A histidine in a loop is the most distinctive residue of this site. It offers a binder an aromatic, polar ring beside a surface made mostly of helix, where lysines and glutamates alternate with small and greasy side chains. The target is the large ribosomal subunit protein bL9 from bacteria, and the binder is a minibinder of 77 residues. Every structure and every verdict on binding given here is computed, not measured at the bench.

Target sequence: MKIILLKDVEKLGKKGEIKEVADGYARNFLIPNKKAILATKNEIIKLEEQKEIKAQQAEQELSKYQQIATQLDGLELEILAKVGEEEKLFGTVTANQIVEKLKEQGIEVQKNQIKLKDPIKELGEYEINIEFPHNLEANIKVIVVKEEKGKAKHEEN
Starting binder sequence: MKRLEEFEIEYKGERIRVRRLSLGFVDFVAFLIYRFRYRGRAYIIPAVFAYNDEEELEERAEEILKRIKEKIREALQ

Predicted starting complex, target first:
Amino acid sequence: MKIILLKDVEKLGKKGEIKEVADGYARNFLIPNKKAILATKNEIIKLEEQKEIKAQQAEQELSKYQQIATQLDGLELEILAKVGEEEKLFGTVTANQIVEKLKEQGIEVQKNQIKLKDPIKELGEYEINIEFPHNLEANIKVIVVKEEKGKAKHEEN
Amino acid sequence: MKRLEEFEIEYKGERIRVRRLSLGFVDFVAFLIYRFRYRGRAYIIPAVFAYNDEEELEERAEEILKRIKEKIREALQ
Repeated sequence: MKIILLKDVEKLGKKGEIKEVADGYARNFLIPNKKAILATKNEIIKLEEQKEIKAQQAEQELSKYQQIATQLDGLELEILAKVGEEEKLFGTVTANQIVEKLKEQGIEVQKNQIKLKDPIKELGEYEINIEFPHNLEANIKVIVVKEEKGKAKHEEN
Repeated sequence: MKRLEEFEIEYKGERIRVRRLSLGFVDFVAFLIYRFRYRGRAYIIPAVFAYNDEEELEERAEEILKRIKEKIREALQ
């Protein structure tokens, strides 16, 4: 008997898989306990169509992030920071500052895509993960260096 | 599955080594993310496939590889 799993079933399969099982196992255990439904020809076709639509939608969405992820992967981003005692930052480096710095380089990301567990509080090099939908990600290196005492920003231009 | 982890393609007379960065499964969709370098640029290529179970992906490995190579060539144009 072919069934569609509604839930993960240990040693059988994951939710949404189509499996061939013994009739008694399906009729007396899986179906009554709402772990599976009968995989009729119509249900199989419907399930396969739904899976394909989801895959197409995911692929279309990922295409817009693909170029951004390529620009980001392996990128080194320098952020100047004011320091106090023991090389600790006067403030912190946040996801917002990373977003703004990336925007200056023509790369647009959202704050919630930057995986920064805690704001950066010290000078150094930090590997930052940027996550996009559907398991797409990139890693950048954020380099926090001491801001020199000076009024001129002529190095930016 | 190993043939989907790393492979080579030829583009304009140059051989390009392609590596899979990640493999993920969410809601019957398999996500395969590939990386390669070509003429000093890095490329990240996602490939997305519907699946019923992991054994199906093994059986379809040659089809999957063909589609991934097509996406890479499109990205290089």

The histidine is H134 of the target, with N135 next to it and L136 and E137 in the strand that follows. The helical part of the site runs from E48 to T70, with K51, A55, A58, L62 and Q66 among its exposed residues. In the starting design, binder strands 3 and 4 cover most of this surface. F31 reaches A58, L62 and H134, P46 lies against L62 and Q66, and F28 sits in a loop over K15, G16 and K51. From the binder's helix, K71 forms a salt bridge with E59. This starting design is the first baseline.

### N52E

Once the N52E variant is considered, binding of the binder to the target is expected to decrease relative to the baseline. N52 lies in a loop of the binder, where it hydrogen-bonds to K51 of the target. With glutamate there, the model settles on no reliable placement, so the new contacts cannot be read. A negative charge might be expected to suit K51, but E48 of the target is also close by and would repel it, which may be why the change does not help. N52 stays.

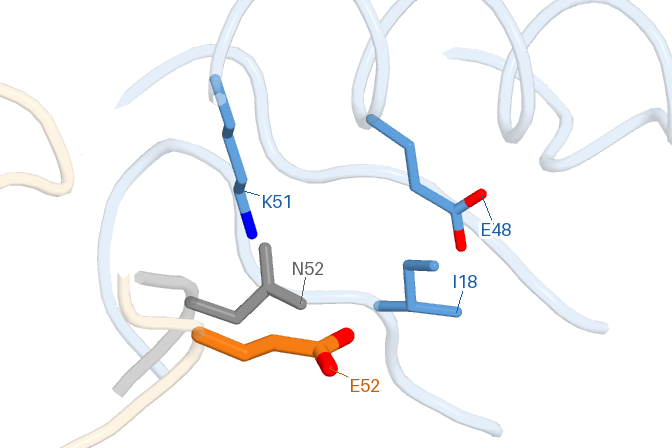
The N52E change near target residues I18, E48 and K51, with the old side chain in gray, the new one in orange and the target in blue. Throughout, dashed lines are the polar contacts of just the one model drawn; some don't hold up in repeat predictions, and the text doesn't count them.

### S22M, F28I, I44T and Y51F

In the variant carrying S22M, F28I, I44T and Y51F, recognition of the target is predicted to be poorer than in the baseline. F28 is the main contact of the four, lying over K15, G16 and K51 of the target. The others only graze it: S22 at N135, Y51 at K51, and I44 at Q66, D73, L136 and E137. No dependable pose emerges for the variant. Isoleucine lacks the aromatic ring of F28, a plausible loss, but the four changes cannot be separated. None is kept.

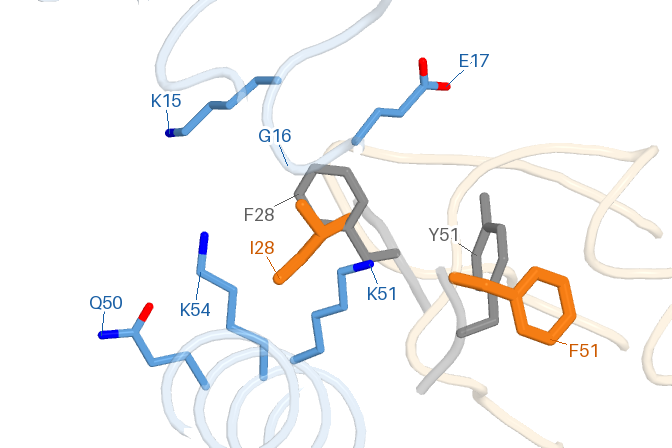
The F28I and Y51F changes near target residues K15, G16, E17, Q50, K51 and K54.

### F31Q and I45R

In this model, F31Q and I45R together appear to leave the binder worse at binding the target. F31, in strand 3, fills the space between A58, L62 and H134, while I45, in strand 4, has only a light touch on Q66. The variant's pose is too uncertain to show what replaces these contacts. Glutamine is polar and probably a poor partner for L62, though I45R may share the blame. The baseline is still the starting design.

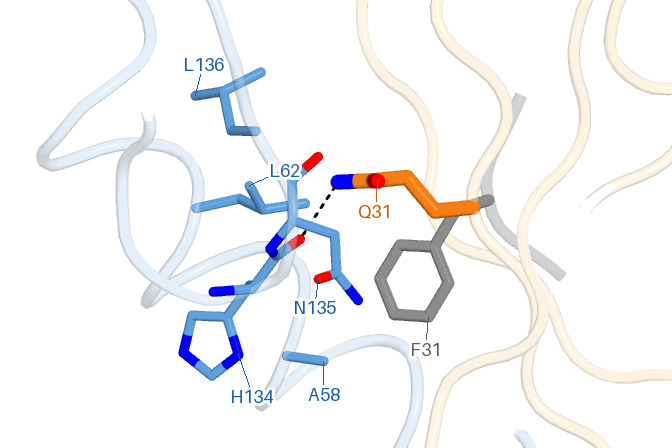
The F31Q change near target residues A58, L62, H134, N135 and L136.

### G24E

Following G24E, this binder is predicted to bind the target more tightly. G24 is in strand 2, with no side chain to offer and only slight contact with N135 of the target. Glutamate in its place hydrogen-bonds to H134. Nearby, S22 now hydrogen-bonds to N135, and V26 comes to rest against H134. The likely reason is that a polar, charged side chain gives H134 a partner that glycine could not. G24E is carried forward into the new baseline.

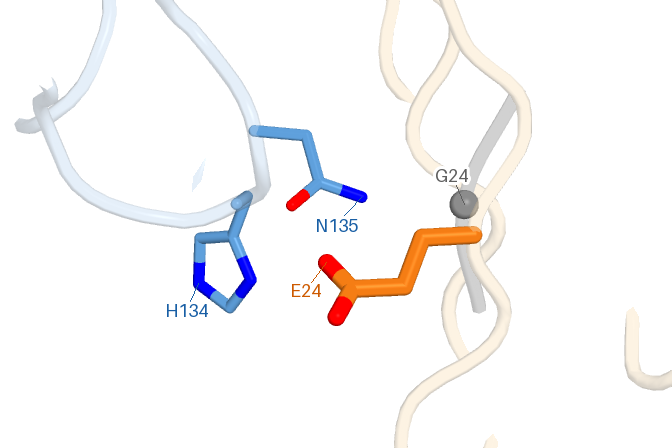
The G24E change near target residues H134 and N135.

### E24I, F31D, Y43F and F49N

Once the variant with E24I, F31D, Y43F and F49N is considered, binding to the target is expected to decrease by a large margin relative to the baseline. Two of the changes fall on established contacts: the hydrogen bond from E24 to H134, and the packing of F31 against A58, L62 and H134. Y43 and F49 have only marginal contact, with T70 and A55. The model gives no trustworthy pose. A charged aspartate facing L62 is a probable contributor, but the loss belongs to the group. All four changes are dropped.

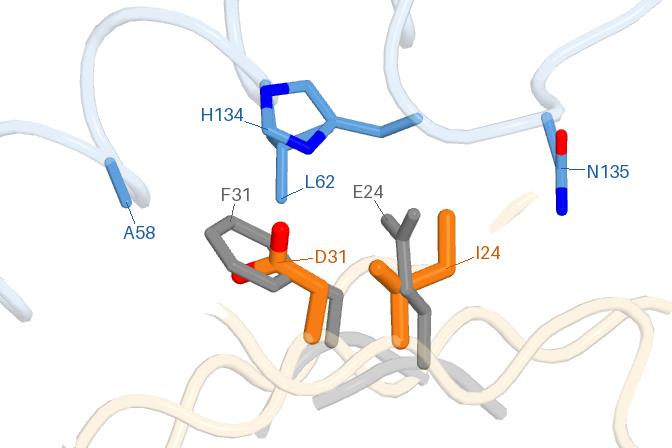
The F31D and E24I changes near target residues A58, L62, H134 and N135.

### A42K

In the A42K variant, recognition of the target is predicted to be about equal to that of the baseline. A42 sits in strand 4 and makes slight contact with T70 and D73. The lysine forms a salt bridge with D73, as opposite charges would suggest, yet the prediction hardly moves. The contacts do not explain why this new bridge brings no visible gain. The baseline keeps A42.

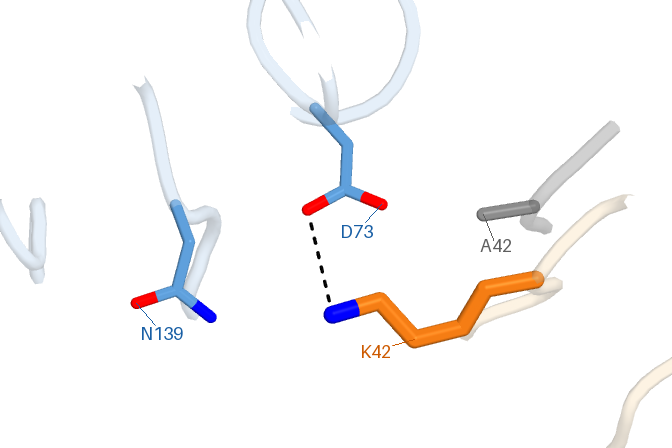
The A42K change near target residues D73 and N139.

### I33M and R41M

In this model, I33M and R41M appear to leave the binder worse at binding the target. I33, in strand 3, lies against L136, and methionine keeps that contact. R41, in strand 4, has no steady contact before or after the change. The differences arise elsewhere: I44 moves onto L136, while S22 loses its hydrogen bond to N135 and V26 its contact with H134. The weakened hold on this loop may account for the result, but which change causes it is unknown. Neither is adopted.

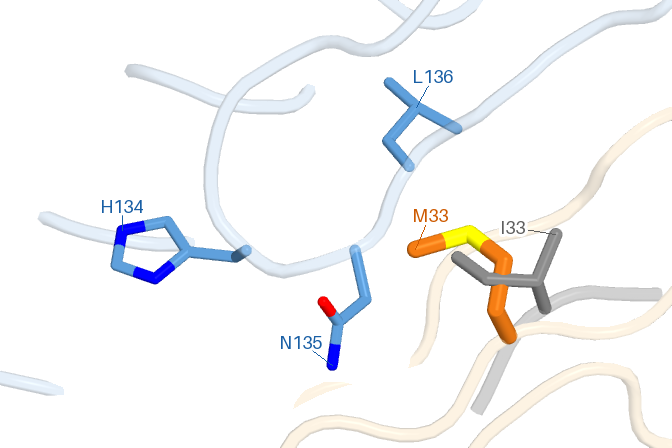
The I33M change near target residues H134, N135 and L136.

### A50I

Following A50I, this binder is predicted to bind the target about as tightly as the baseline. A50, in strand 4, rests on K51 and E52 of the target. Isoleucine keeps both contacts and adds A55, and V48 now reaches A58. Against this, F28 comes away from K15 and G16, and V26 from H134. The larger greasy side chain finds more surface, but the losses elsewhere probably offset it. A50 remains in the baseline.

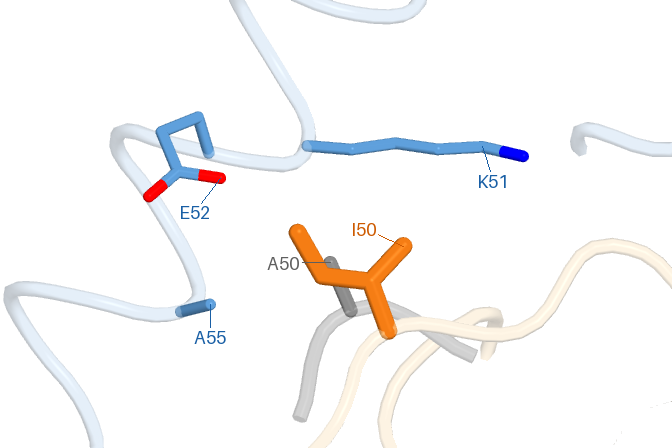
The A50I change near target residues K51, E52 and A55.

### P46K

Once the P46K variant is considered, binding to the target is expected to decrease relative to the baseline. P46, in strand 4, lies against L62 and Q66 of the target. No reliable pose is found with lysine there, so its new surroundings are unknown. A likely reason is that a positive charge gains nothing from greasy L62. As this is a single change, the predicted loss can be assigned to it. P46 stays.

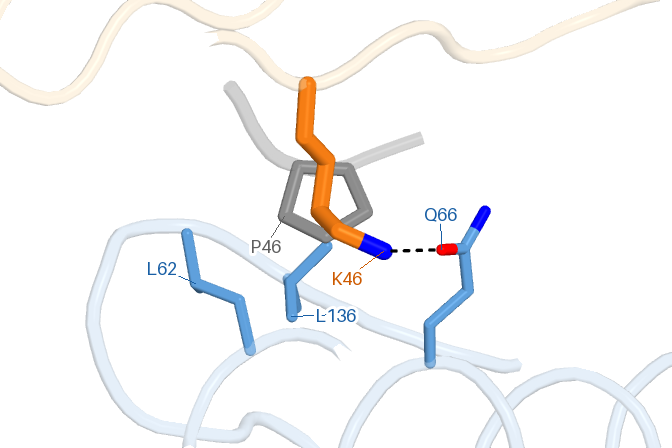
The P46K change near target residues L62, Q66 and L136.

### I44V

In the I44V variant, recognition of the target is predicted to be about equal to that of the baseline. In the baseline, I44 of strand 4 lies against A69 and D73, and its backbone hydrogen-bonds to T70. Valine gives up these contacts and settles against L136 instead. One greasy contact seems to stand in for another, which would fit the level result. The change is not carried forward.

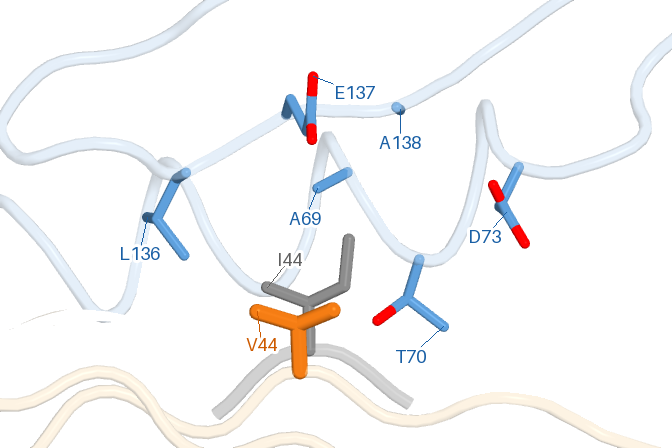
The I44V change near target residues A69, T70, D73, L136, E137 and A138.

### I44L

In this model, I44L appears to leave the binder no better or worse at binding the target. Leucine, like valine, exchanges A69 and D73 for L136, and its backbone now hydrogen-bonds to Q66 rather than T70. Elsewhere, R67 of the binder gains a salt bridge with E59, and V26 loses H134. Here too, the gains and losses plausibly cancel. The baseline keeps I44.

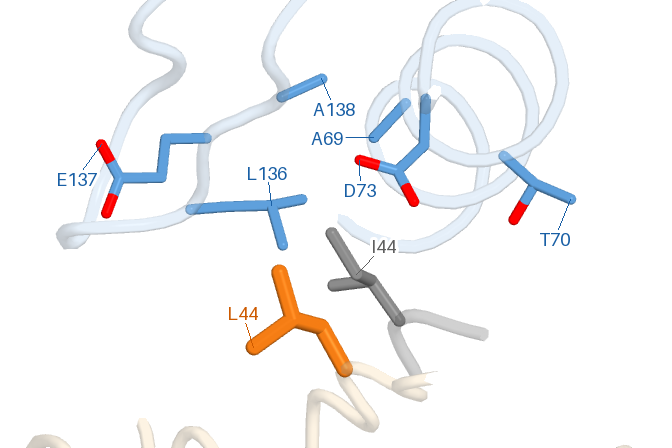
The I44L change near target residues A69, T70, D73, L136, E137 and A138.

### I44N

Following I44N, this binder is predicted to bind the target more tightly. Asparagine gives up the packing against A69 and the backbone hydrogen bond to T70, and its side chain hydrogen-bonds to D73. The polar side chain probably suits this acidic residue better than a greasy one does. I44N joins G24E in the new baseline.

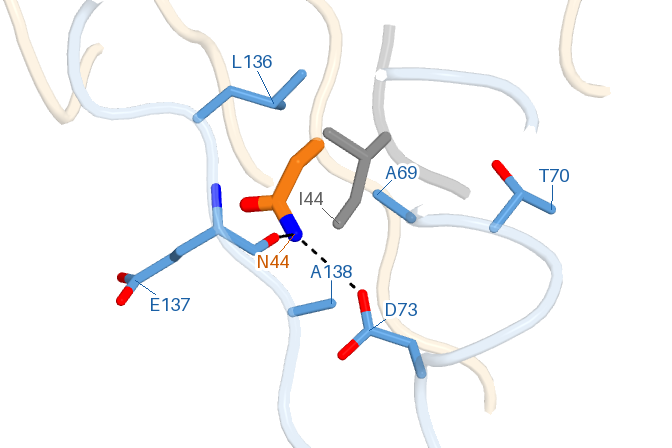
The I44N change near target residues A69, T70, D73, L136, E137 and A138.

### A50Y and A75W

Once the variant with A50Y and A75W is considered, binding to the target is expected to increase relative to the baseline. A50 touches K51 and E52, and tyrosine there extends the contact to E48. A75, in helix 1 of the binder, only brushes Q66, whereas tryptophan lies against both Q66 and Q67. Large aromatic side chains cover more of the target's helix than alanine can, a probable reason for the gain. The two changes are untested apart, so they share the credit, and both are carried forward.

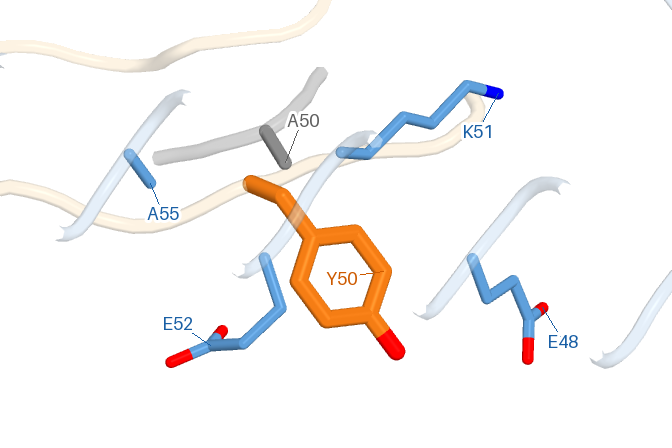
The A50Y change near target residues E48, K51, E52 and A55.

### E24L, P46K, A47N and N52K

In the variant with E24L, P46K, A47N and N52K, recognition of the target is predicted to be far poorer than in the baseline. Three of these positions hold real contacts: E24 hydrogen-bonds to H134, P46 lies against L62 and Q66, and N52 hydrogen-bonds to E48 and K51. A47 has no steady contact. The variant has no dependable pose. P46K is predicted to be harmful by itself, so it probably contributes here, but the shares of the other three are unknown. None is kept.

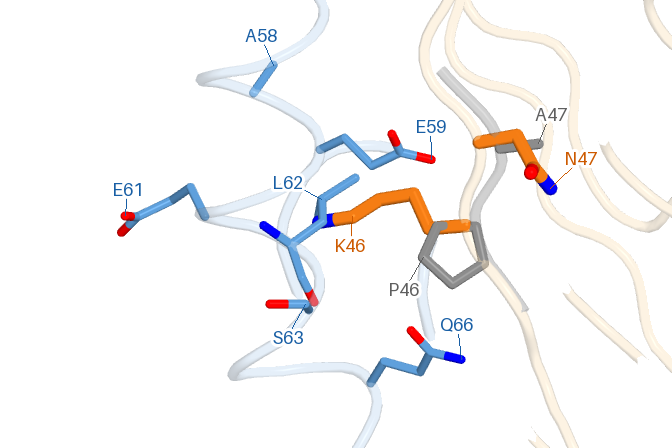
The P46K and A47N changes, laid onto the pose of the earlier design, near target residues A58, E59, E61, L62, S63 and Q66.

### R41K, N44I, I45V and P46V

In this model, R41K, N44I, I45V and P46V together appear to leave the binder better at binding the target. In the baseline, N44 now hydrogen-bonds to the backbone of E137. Isoleucine returns to A69 and D73, with its backbone hydrogen-bonded to T70. V46 keeps L62 and Q66, adds S63 and L136, and gains a backbone hydrogen bond to Q66. R41K and I45V leave their slight contacts, with T70 and Q66, as they were. The wider greasy contact of V46 is a plausible source of the gain, though no single change can claim it. All four enter the new baseline.

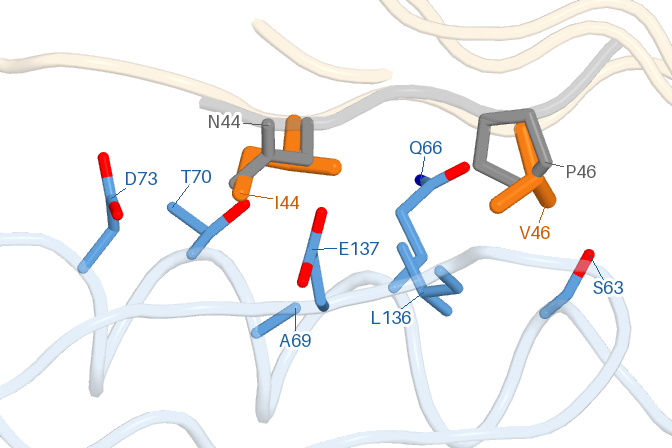
The N44I and P46V changes near target residues S63, Q66, A69, T70, D73, L136 and E137.

### E24D, V29T, K41N and N52Y

Following E24D, V29T, K41N and N52Y, this binder is predicted to bind the target far less tightly. Aspartate at position 24 touches N135 and no longer reaches H134. V29, in strand 3, lies against K54 and A55, but threonine holds neither steadily. N41 loses its slight contact with T70. Y52 keeps E48 but loses K51. D27 also gives up its backbone hydrogen bond to K54. Aspartate's shorter side chain may explain the lost H134 contact, but the overall drop cannot be divided among the four. The baseline is unchanged.

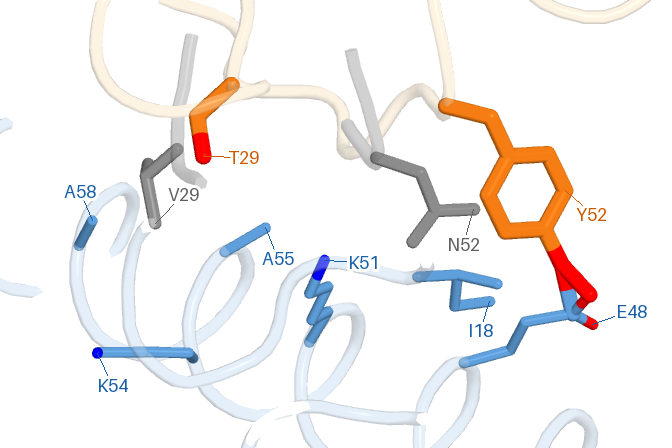
The N52Y and V29T changes near target residues I18, E48, K51, K54, A55 and A58.

### F28L

Once the F28L variant is considered, binding to the target is expected to decrease relative to the baseline. F28 rests on G16, E17 and K51 of the target, and leucine touches the same three. Elsewhere, D27 loses its backbone hydrogen bond to K54, while the backbone of V48 gains one to E59. Since the direct contacts persist, the missing aromatic ring is a reasonable but unproven explanation. F28 stays.

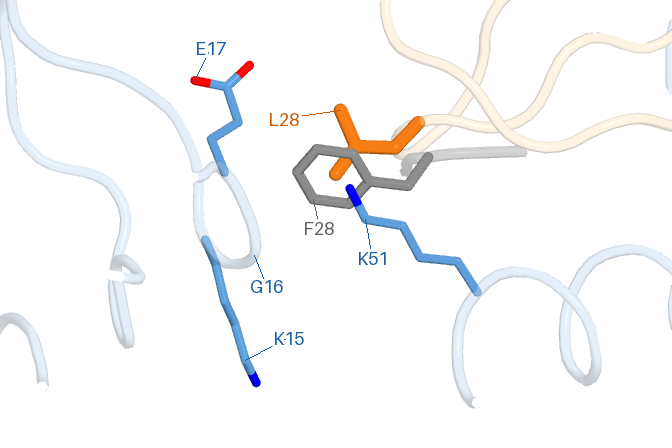
The F28L change near target residues K15, G16, E17 and K51.

### The best design

The best design overall is the baseline formed by R41K, N44I, I45V and P46V on top of the earlier gains. Compared with the start it carries G24E, R41K, I45V, P46V, A50Y and A75W, with isoleucine back at position 44. It is predicted to bind far better than the starting design.

Final binder sequence: MKRLEEFEIEYKGERIRVRRLSLEFVDFVAFLIYRFRYRGKAYIVVAVFYYNDEEELEERAEEILKRIKEKIREWLQ

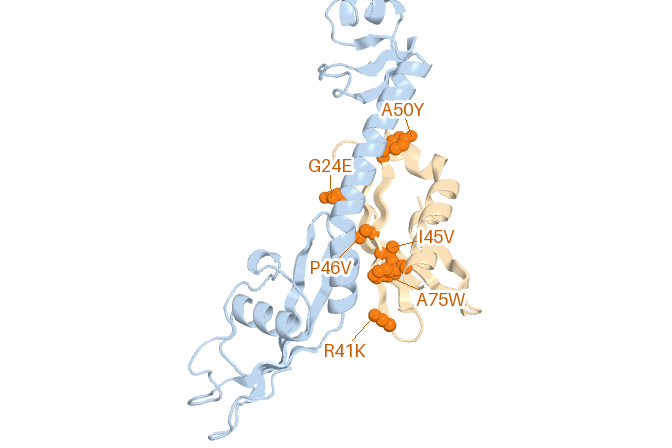
The whole final complex, with the target in pale blue, the binder in pale orange and the side chains that differ from the start as orange spheres.

### What this target wants from a binder

The predictions favor a greasy, partly aromatic face on binder strands 3 and 4, with polar groups at its edges. At position 31, facing A58, L62 and H134, phenylalanine is the safe choice: glutamine and aspartate both appear in weaker variants, though never alone. Position 28, over G16 and K51, also favors phenylalanine, and leucine alone is predicted to be worse. Position 46, against L62 and Q66, accepts proline or valine, with valine part of a stronger combination. Lysine should be avoided there.

Position 24 favors glutamate, which meets H134. Isoleucine, leucine and aspartate there all occur in much weaker groups, so their own effects remain open. Position 52, near E48 and K51, favors asparagine. Glutamate alone is predicted to weaken binding, while lysine and tyrosine are tested only in failing groups.

Position 44 is more forgiving. Valine, leucine and isoleucine come out about level in one background, where asparagine does better, yet isoleucine returns within a later improved group. The best residue there may depend on its neighbors. At position 50, isoleucine brings no clear gain, while tyrosine does well alongside tryptophan at 75, which suggests, without proving, that broad aromatic cover suits this helix. Finally, a new contact is no guarantee: the salt bridge from A42K to D73 leaves predicted binding about where it was.